Target, a carrier domain-containing protein from Eubacteriales (possibly just one domain of it): MEERIKNVILSVNDTIDLDDPDLNIAEDLDSMDIIALIAELEDEFDIEITMEEKNEENFENVDTLAQMIERLA

Starting binder, a nanobody: QVQLVESGGGLVQAGGSLRLSCAASGIISSLDIMGWYRQAPGKERELVAGIILIVGSTYYADSVKGRFTISRDNAKNTVYLQMNSLKPEDTAVYYCAAGERVLGPWDYWGQGTQVTVSS

In silico complex, binder last:
Amino acid sequence: MEERIKNVILSVNDTIDLDDPDLNIAEDLDSMDIIALIAELEDEFDIEITMEEKNEENFENVDTLAQMIERLA
Amino acid sequence: QVQLVESGGGLVQAGGSLRLSCAASGIISSLDIMGWYRQAPGKERELVAGIILIVGSTYYADSVKGRFTISRDNAKNTVYLQMNSLKPEDTAVYYCAAGERVLGPWDYWGQGTQVTVSS
């Protein structure tokens, strides 16, 4: 799951350093990138990301995204 | 700076309908999201519906899916909540909210409008 999430992030914005310990996806991507990321994650994992899940906590890093996706799958 | 003004609340019988309006003014071009929260007495404020303004994507709480519809009128900078098939448990103060970022936080809030659904 983690590798699939990383590939989706890079498909949206290939300048993101996924190995940065200070990575914060919610802060590092702009609004259009976030909108695209949501759509691509929904398509990749066949899920609906509900409005309650669209927050800075869930979109902080790859691990928090994985936890969100597992709840929604 | 954004100001939000709700209207359309009131008393309605169960099974009835109401439409809430939220007029936005000020620097509204900075907004990415708008939506509705509600709070019943003694309960936490809960998200009801939202819209991502640039793409028009809409989202709903499970408790209102199929009954409530959020929409917008870009010409008037107004967001609506159409509430159908109302139930007594829908009774709450309904708040319009808006944010400058897609993921939040919700930066701006209206003063709220009371919706009361009687049996």

The site comprises target Ala26, Ser31, Met32, Ile34, Ile35, Met51, Glu52 and Phe59 in helices, and Thr50, Lys54, Asn55 and Glu56 in loops. All structures and binding effects here are computed rather than measured, and may be mistaken.

Every edit is to the nanobody, whose binding loops are CDR1, CDR2 and CDR3, and numbering is sequential along each chain. Each step modifies the incumbent, the best design so far. Initially this is the starting binder, which has no reliable placement on the target.

## Step 1

Problem: How does a variant with glycine 50 to leucine and valine 55 to tyrosine in CDR2, plus leucine 103 to phenylalanine in CDR3, compare with the incumbent in affinity?

Solution: It is predicted to fall short. All three side chains grow, but neither design docks reliably, so contacts cannot explain why.

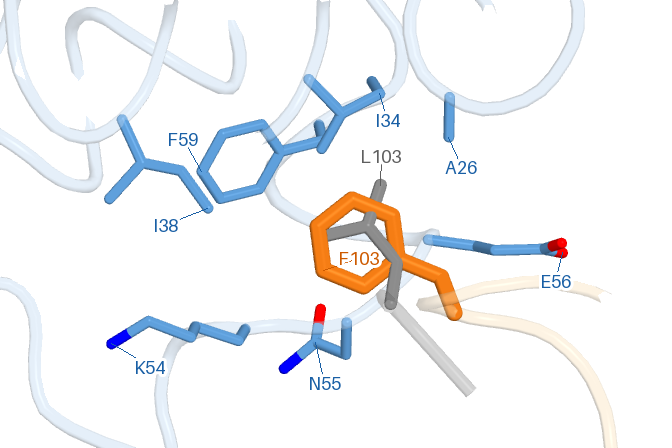
Leucine 103 to phenylalanine (old side chain gray, new orange), with target residues including Ile34, Lys54 and Phe59 in blue. The close-ups each come from a single predicted structure, whose polar contacts are dashed; the text goes by what most predictions agree on, which may be fewer bonds.

## Step 2

Problem: If isoleucine 52 to glutamate in CDR2 were the only difference, would binding remain the same?

Solution: No, it is predicted to decrease. A charge replaces a hydrophobic side chain, and the binder still finds no settled position.

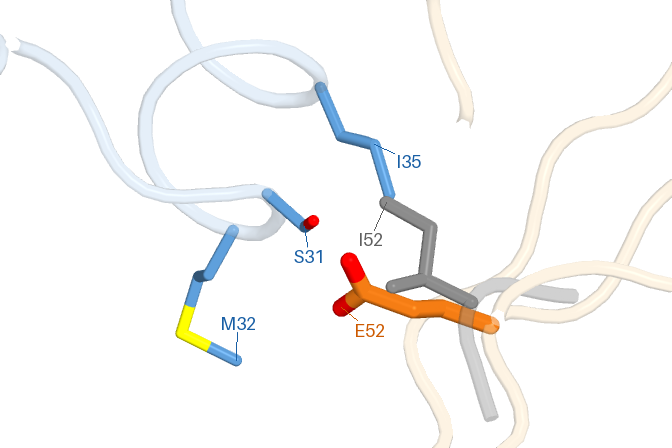
Isoleucine 52 to glutamate, old binder overlaid on the new pose, with target Ser31, Met32 and Ile35.

## Step 3

Problem: How do aspartate 32 to glycine (CDR1), glycine 50 to asparagine (CDR2) and valine 102 to methionine (CDR3) alter the interaction?

Solution: The modelled interaction is diminished. Glycine removes a charge and can loosen a loop, but no dependable contacts point to a cause.

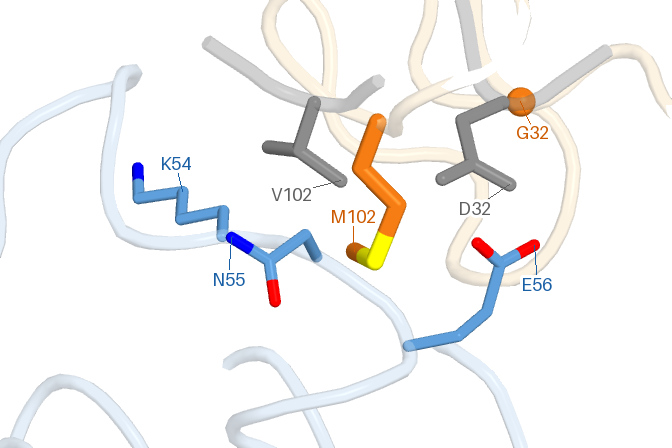
Valine 102 to methionine and aspartate 32 to glycine, old binder overlaid, with target Lys54, Asn55 and Glu56.

## Step 4

Problem: How does the variant with aspartate 32 to lysine and valine 102 to proline compare in affinity?

Solution: Its predicted affinity trails the incumbent's. The edits reverse a CDR1 charge and constrain the CDR3 backbone, and placement stays uncertain.

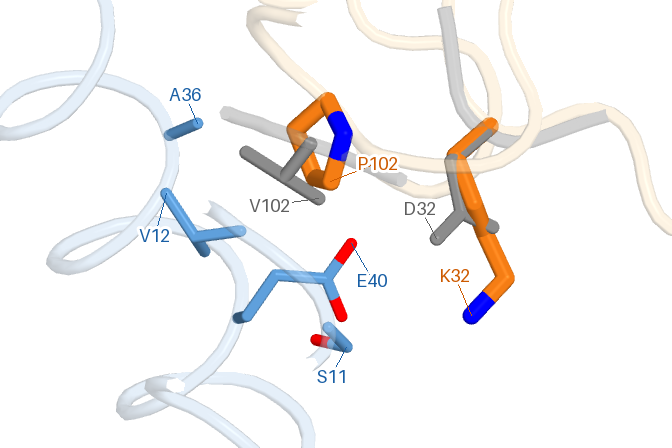
Valine 102 to proline and aspartate 32 to lysine, old binder overlaid, with target Ser11, Val12, Ala36 and Glu40.

## Step 5

Problem: With arginine 101 to serine and leucine 103 to tyrosine in CDR3, would binding hold steady?

Solution: No, it is expected to weaken. The loop loses a positive charge and gains a ring, without docking convincingly.

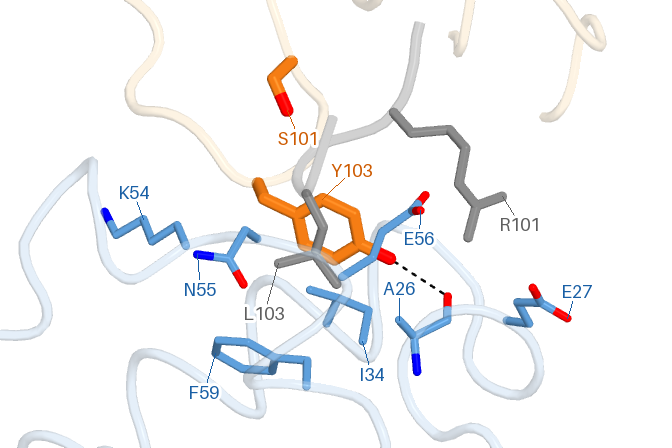
Leucine 103 to tyrosine and arginine 101 to serine, with target Ala26, Glu27, Glu56 and Phe59.

## Step 6

Problem: State the effect of isoleucine 33 to serine in CDR1 with isoleucine 54 to valine in CDR2.

Solution: The computed interaction is weaker. Both edits shed hydrophobic surface, though no trustworthy pose shows whether that matters.

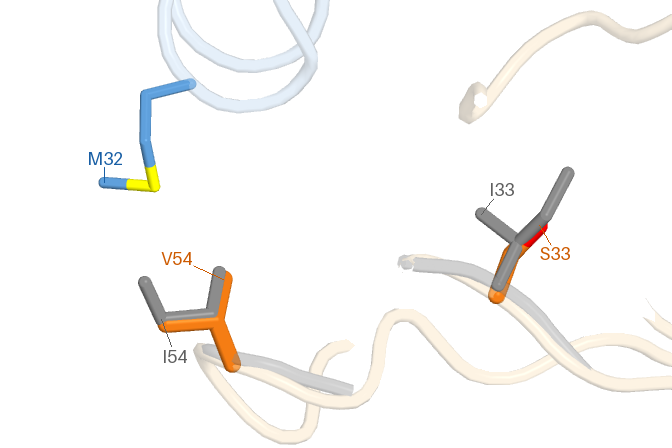
Isoleucine 54 to valine and isoleucine 33 to serine, old binder overlaid, with target Met32.

## Step 7

Problem: How does tyrosine 59 to leucine in CDR2 compare with the incumbent?

Solution: It falls short in predicted affinity. This lone edit suggests that the ring or its hydroxyl is useful, although the binding geometry remains unresolved.

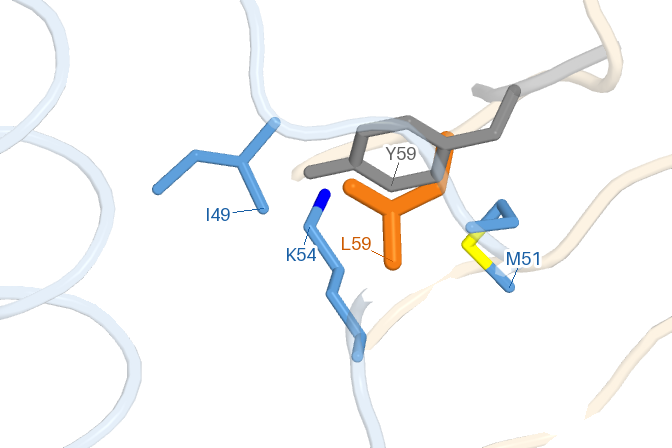
Tyrosine 59 to leucine, with target Ile49, Met51 and Lys54.

## Step 8

Problem: If arginine 101 to phenylalanine and leucine 103 to tyrosine were the only differences, would binding be unchanged?

Solution: No, a decrease is predicted. Pairing Tyr103 with a ring at 101 fails to beat the incumbent, as pairing it with serine does, and no firm pose emerges.

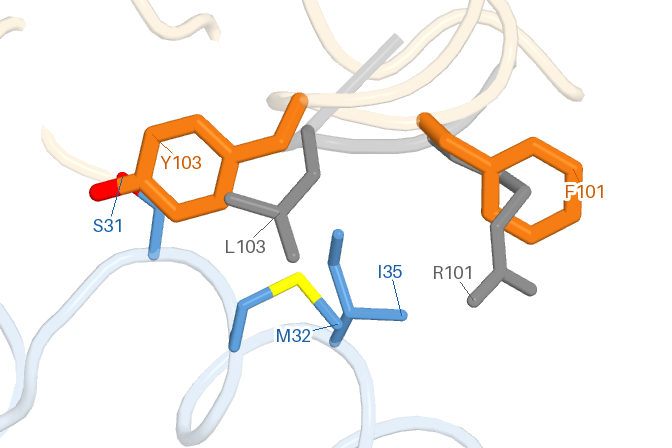
Leucine 103 to tyrosine and arginine 101 to phenylalanine, old binder overlaid, with target Ser31, Met32 and Ile35.

## Step 9

Problem: How do isoleucine 52 to tryptophan and tyrosine 59 to tryptophan alter the interaction?

Solution: They leave the predicted interaction about the same. Two large rings in CDR2 do not anchor the binder, and the incumbent stays.

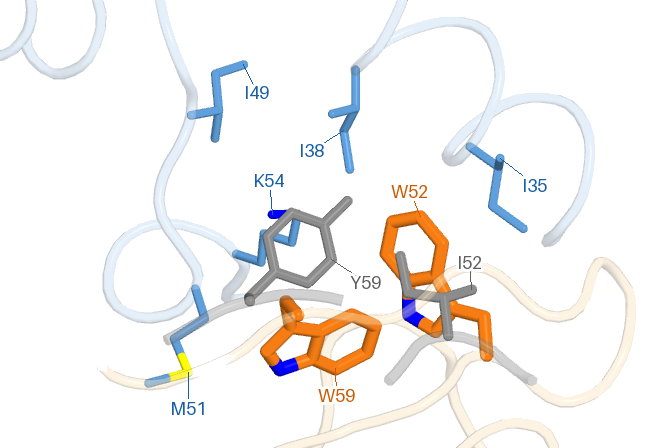
Tyrosine 59 and isoleucine 52 to tryptophan, with target Ile35, Ile38, Met51 and Lys54.

## Step 10

Problem: How does a CDR3 with arginine 101 to tryptophan, valine 102 to tyrosine and tryptophan 106 to serine compare in affinity?

Solution: It is predicted to underperform the incumbent. Aromatic bulk moves earlier in the loop, with no reliable contacts to interpret.

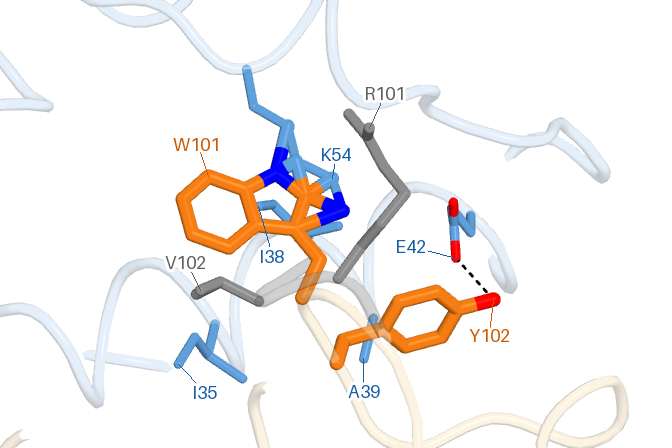
Valine 102 to tyrosine and arginine 101 to tryptophan, old binder overlaid, with target Ile35, Ile38 and Glu42.

## Step 11

Problem: Would binding stay the same with only valine 55 to tyrosine and leucine 103 to phenylalanine?

Solution: No, modelled binding drops, again without a settled pose. The pair from step 1 is thus unfavorable even when Gly50 is kept.

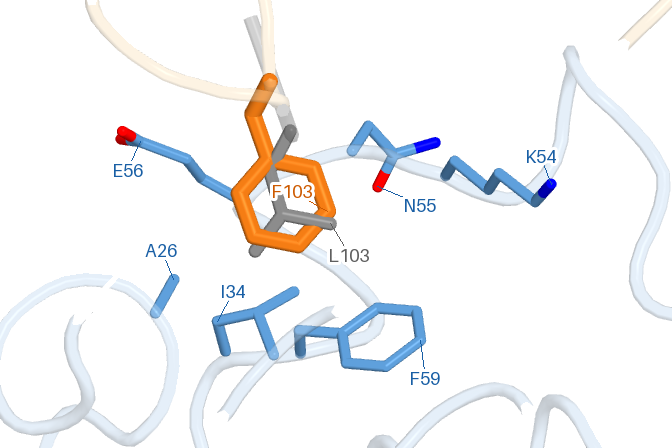
Leucine 103 to phenylalanine, with target Ala26, Ile34, Lys54 and Phe59.

## Step 12

Problem: State how aspartate 32 to glutamate, isoleucine 52 to glutamate and valine 102 to isoleucine alter the interaction.

Solution: The predicted interaction is greatly enhanced, and this becomes the incumbent. A defined pose appears, with all three loops engaged. Binder Glu32 hydrogen-bonds to target Ser31, perhaps helped by its longer reach. Binder Glu52 lies against target Met51 and Lys54, forming a salt bridge with the lysine. Binder Ile102 rests on target Ser31 and Ile35, the latter a natural hydrophobic partner.

No single edit earns the credit. Glutamate at 52 is unfavorable alone in step 2, so any benefit appears to depend on its companions.

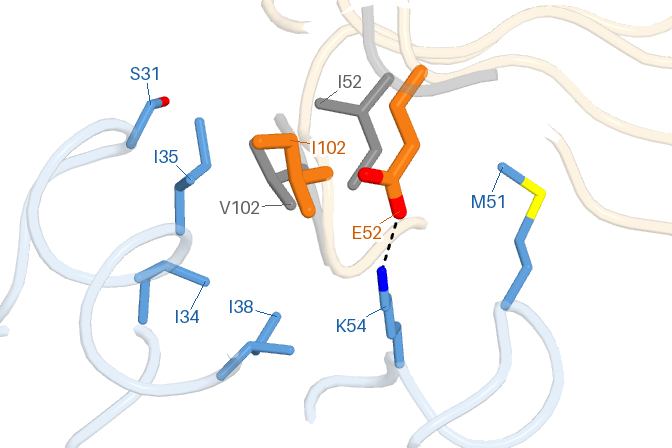
Valine 102 to isoleucine and isoleucine 52 to glutamate, with target Ser31, Ile35, Met51 and Lys54.

## Step 13

Problem: How does the variant with glycine 50 to phenylalanine and leucine 103 to phenylalanine compare with the new incumbent?

Solution: Its predicted affinity falls far short, and the pose is lost. In the incumbent, Gly50 grazes target Met51, while Leu103 nestles among target Ala26, Ile34, Lys54, Asn55 and Phe59. A rigid ring could crowd either spot, but the two effects cannot be separated.

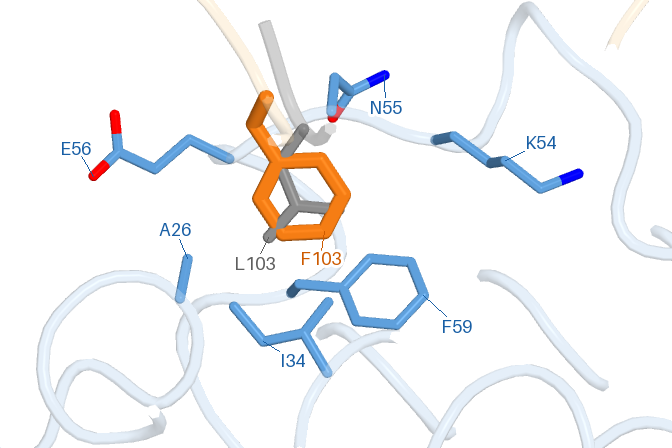
Leucine 103 to phenylalanine, with target Ala26, Ile34, Lys54, Asn55 and Phe59.

## Step 14

Problem: With isoleucine 51 to methionine in CDR2 and tryptophan 106 to methionine in CDR3, would binding remain the same?

Solution: No, it is predicted to decrease. Trp106 presses on target Met51, whereas its replacement only brushes it, and binder position 51 loses its faint contact with that residue. Binder Ile33 now leans on target Met51, but binder Glu52 lets go of it, and binder Tyr59 leaves target Glu52. Losing the broad tryptophan face plausibly contributes.

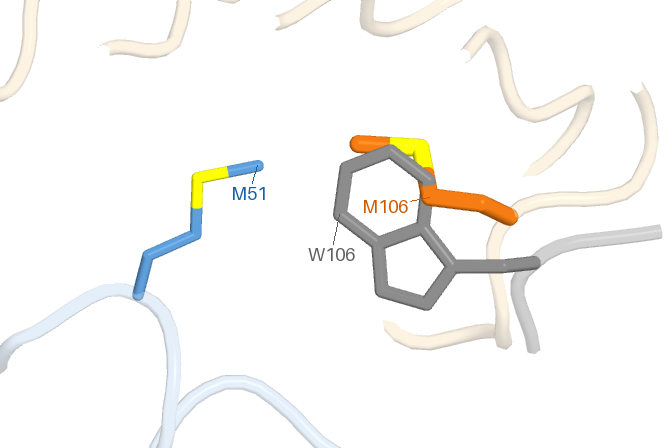
Tryptophan 106 to methionine, with target Met51.

## Step 15

Problem: State how glycine 99 to lysine in CDR3 alters the interaction.

Solution: The computed interaction is essentially unaltered, so the edit is not kept. Gly99 has no lasting contact, while Lys99 hydrogen-bonds to the backbone of target Lys54. Binder Ile33 also gains packing with target Met51. However, binder Glu52 and Tyr59 lose their packing with target Met51 and Glu52 respectively, which may cancel the gains.

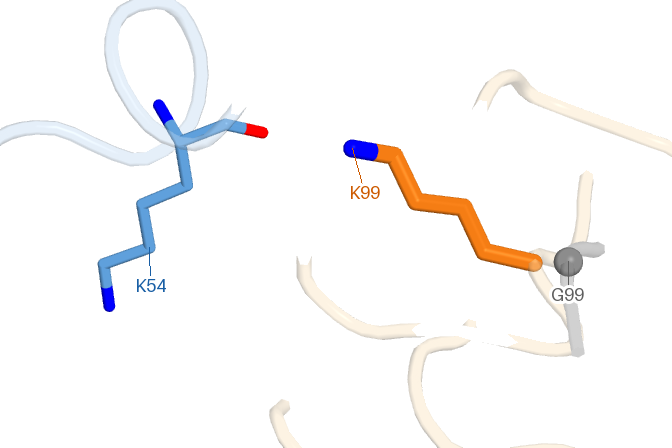
Glycine 99 to lysine, with target Lys54.

## Step 16

Problem: How does the variant with isoleucine 33 to valine and isoleucine 51 to phenylalanine compare in affinity?

Solution: It is predicted to outperform the incumbent and takes its place. The smaller Val33 sits against target Met51, which Ile33 only skims, while binder position 51 stays marginal. Binder Arg101 also gains a hydrogen bond to the backbone of target Leu29. The pair may seat the loops better, though neither edit is tested alone.

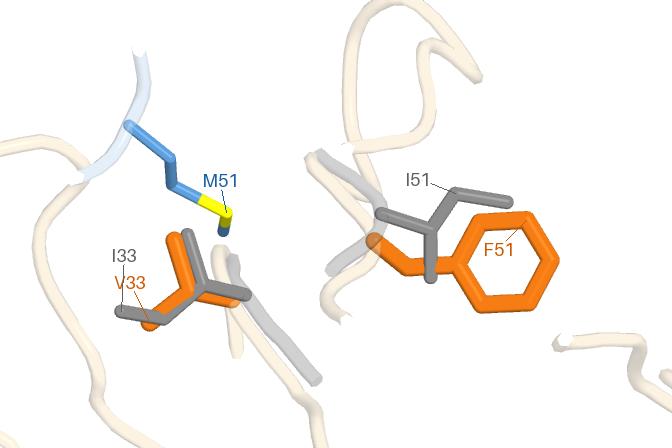
Isoleucine 33 to valine and isoleucine 51 to phenylalanine, with target Met51.

## Step 17

Problem: If valine 33 to tyrosine were the only difference, would binding remain the same?

Solution: No, it is predicted to fall sharply. Val33 fits against target Met51, but with tyrosine the binder no longer docks reliably. This single edit suggests there is too little room for a large ring.

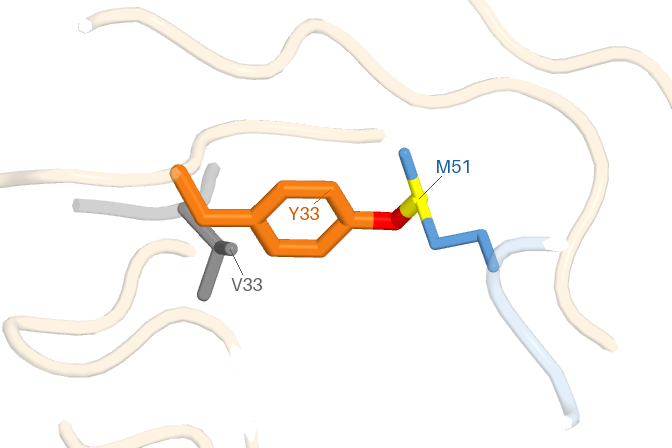
Valine 33 to tyrosine, with target Met51.

## Step 18

Problem: How do glutamate 52 to tryptophan and arginine 101 to tryptophan alter the interaction?

Solution: The modelled interaction is greatly diminished, and the pose dissolves. Binder Glu52 supplies packing and the salt bridge to target Lys54, while Arg101 hydrogen-bonds to the backbone of target Ala26 and Leu29. Tryptophan is bulky and uncharged, so either replacement could be responsible.

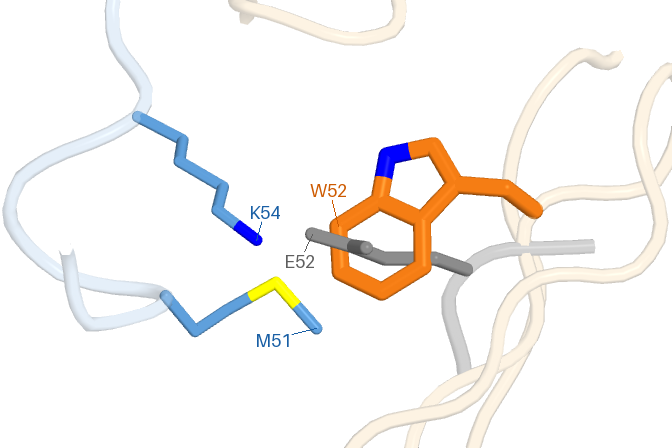
Glutamate 52 to tryptophan, with target Met51 and Lys54.

## Step 19

Problem: How does glycine 99 to lysine compare with the incumbent, which now carries Val33 and Phe51?

Solution: It outperforms the incumbent in predicted affinity and is kept. Lys99 again reaches the backbone of target Lys54, where glycine makes no steady contact. Binder Arg101 trades its backbone hydrogen bonds to target Ala26 and Leu29 for a salt bridge with target Glu56. The packing losses of step 15 do not recur, which may explain why the same edit helps in this background.

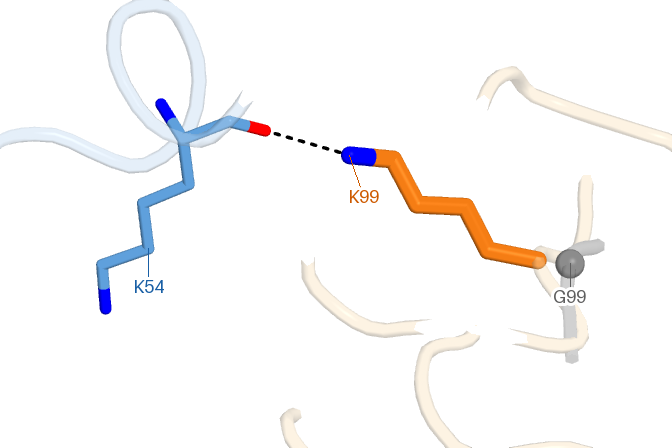
Glycine 99 to lysine, with target Lys54.

## What the target wants

The best design overall: QVQLVESGGGLVQAGGSLRLSCAASGIISSLEVMGWYRQAPGKERELVAGFELIVGSTYYADSVKGRFTISRDNAKNTVYLQMNSLKPEDTAVYYCAAKERILGPWDYWGQGTQVTVSS

It carries Glu32, Val33, Phe51, Glu52, Lys99 and Ile102. Its predicted binding is far better than the starting binder's, with moderate confidence in the interface.

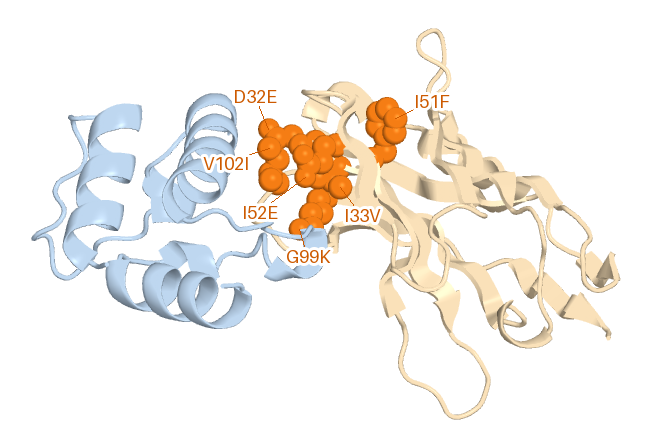
The final complex, target pale blue and binder pale orange, with side chains that differ from the start as orange spheres.

The predictions favor a binder that surrounds target Met51, using a compact Val33, framework Leu47, the stem of Glu52 and the rings of Tyr59 and Trp106. They favor aliphatic side chains at binder positions 54, 55 and 102 to cover target Ile35. Binder Leu103 makes the broadest contact, against target Ala26, Ile34, Lys54, Asn55 and Phe59, and adds a backbone-to-backbone hydrogen bond with target Glu56.

Around this packing, the models favor long, charged side chains: binder Glu32 for target Ser31, binder Glu52 for the charge of target Lys54, binder Lys99 for that lysine's backbone, and binder Arg101 for target Glu56. Glu52 and Lys99 help only in combination with other edits.

The predictions disfavor tyrosine at binder position 33. They also warn against rings at 50, 101 and 103, and against replacing Trp106 or the established Glu52, although those changes are tested only alongside others.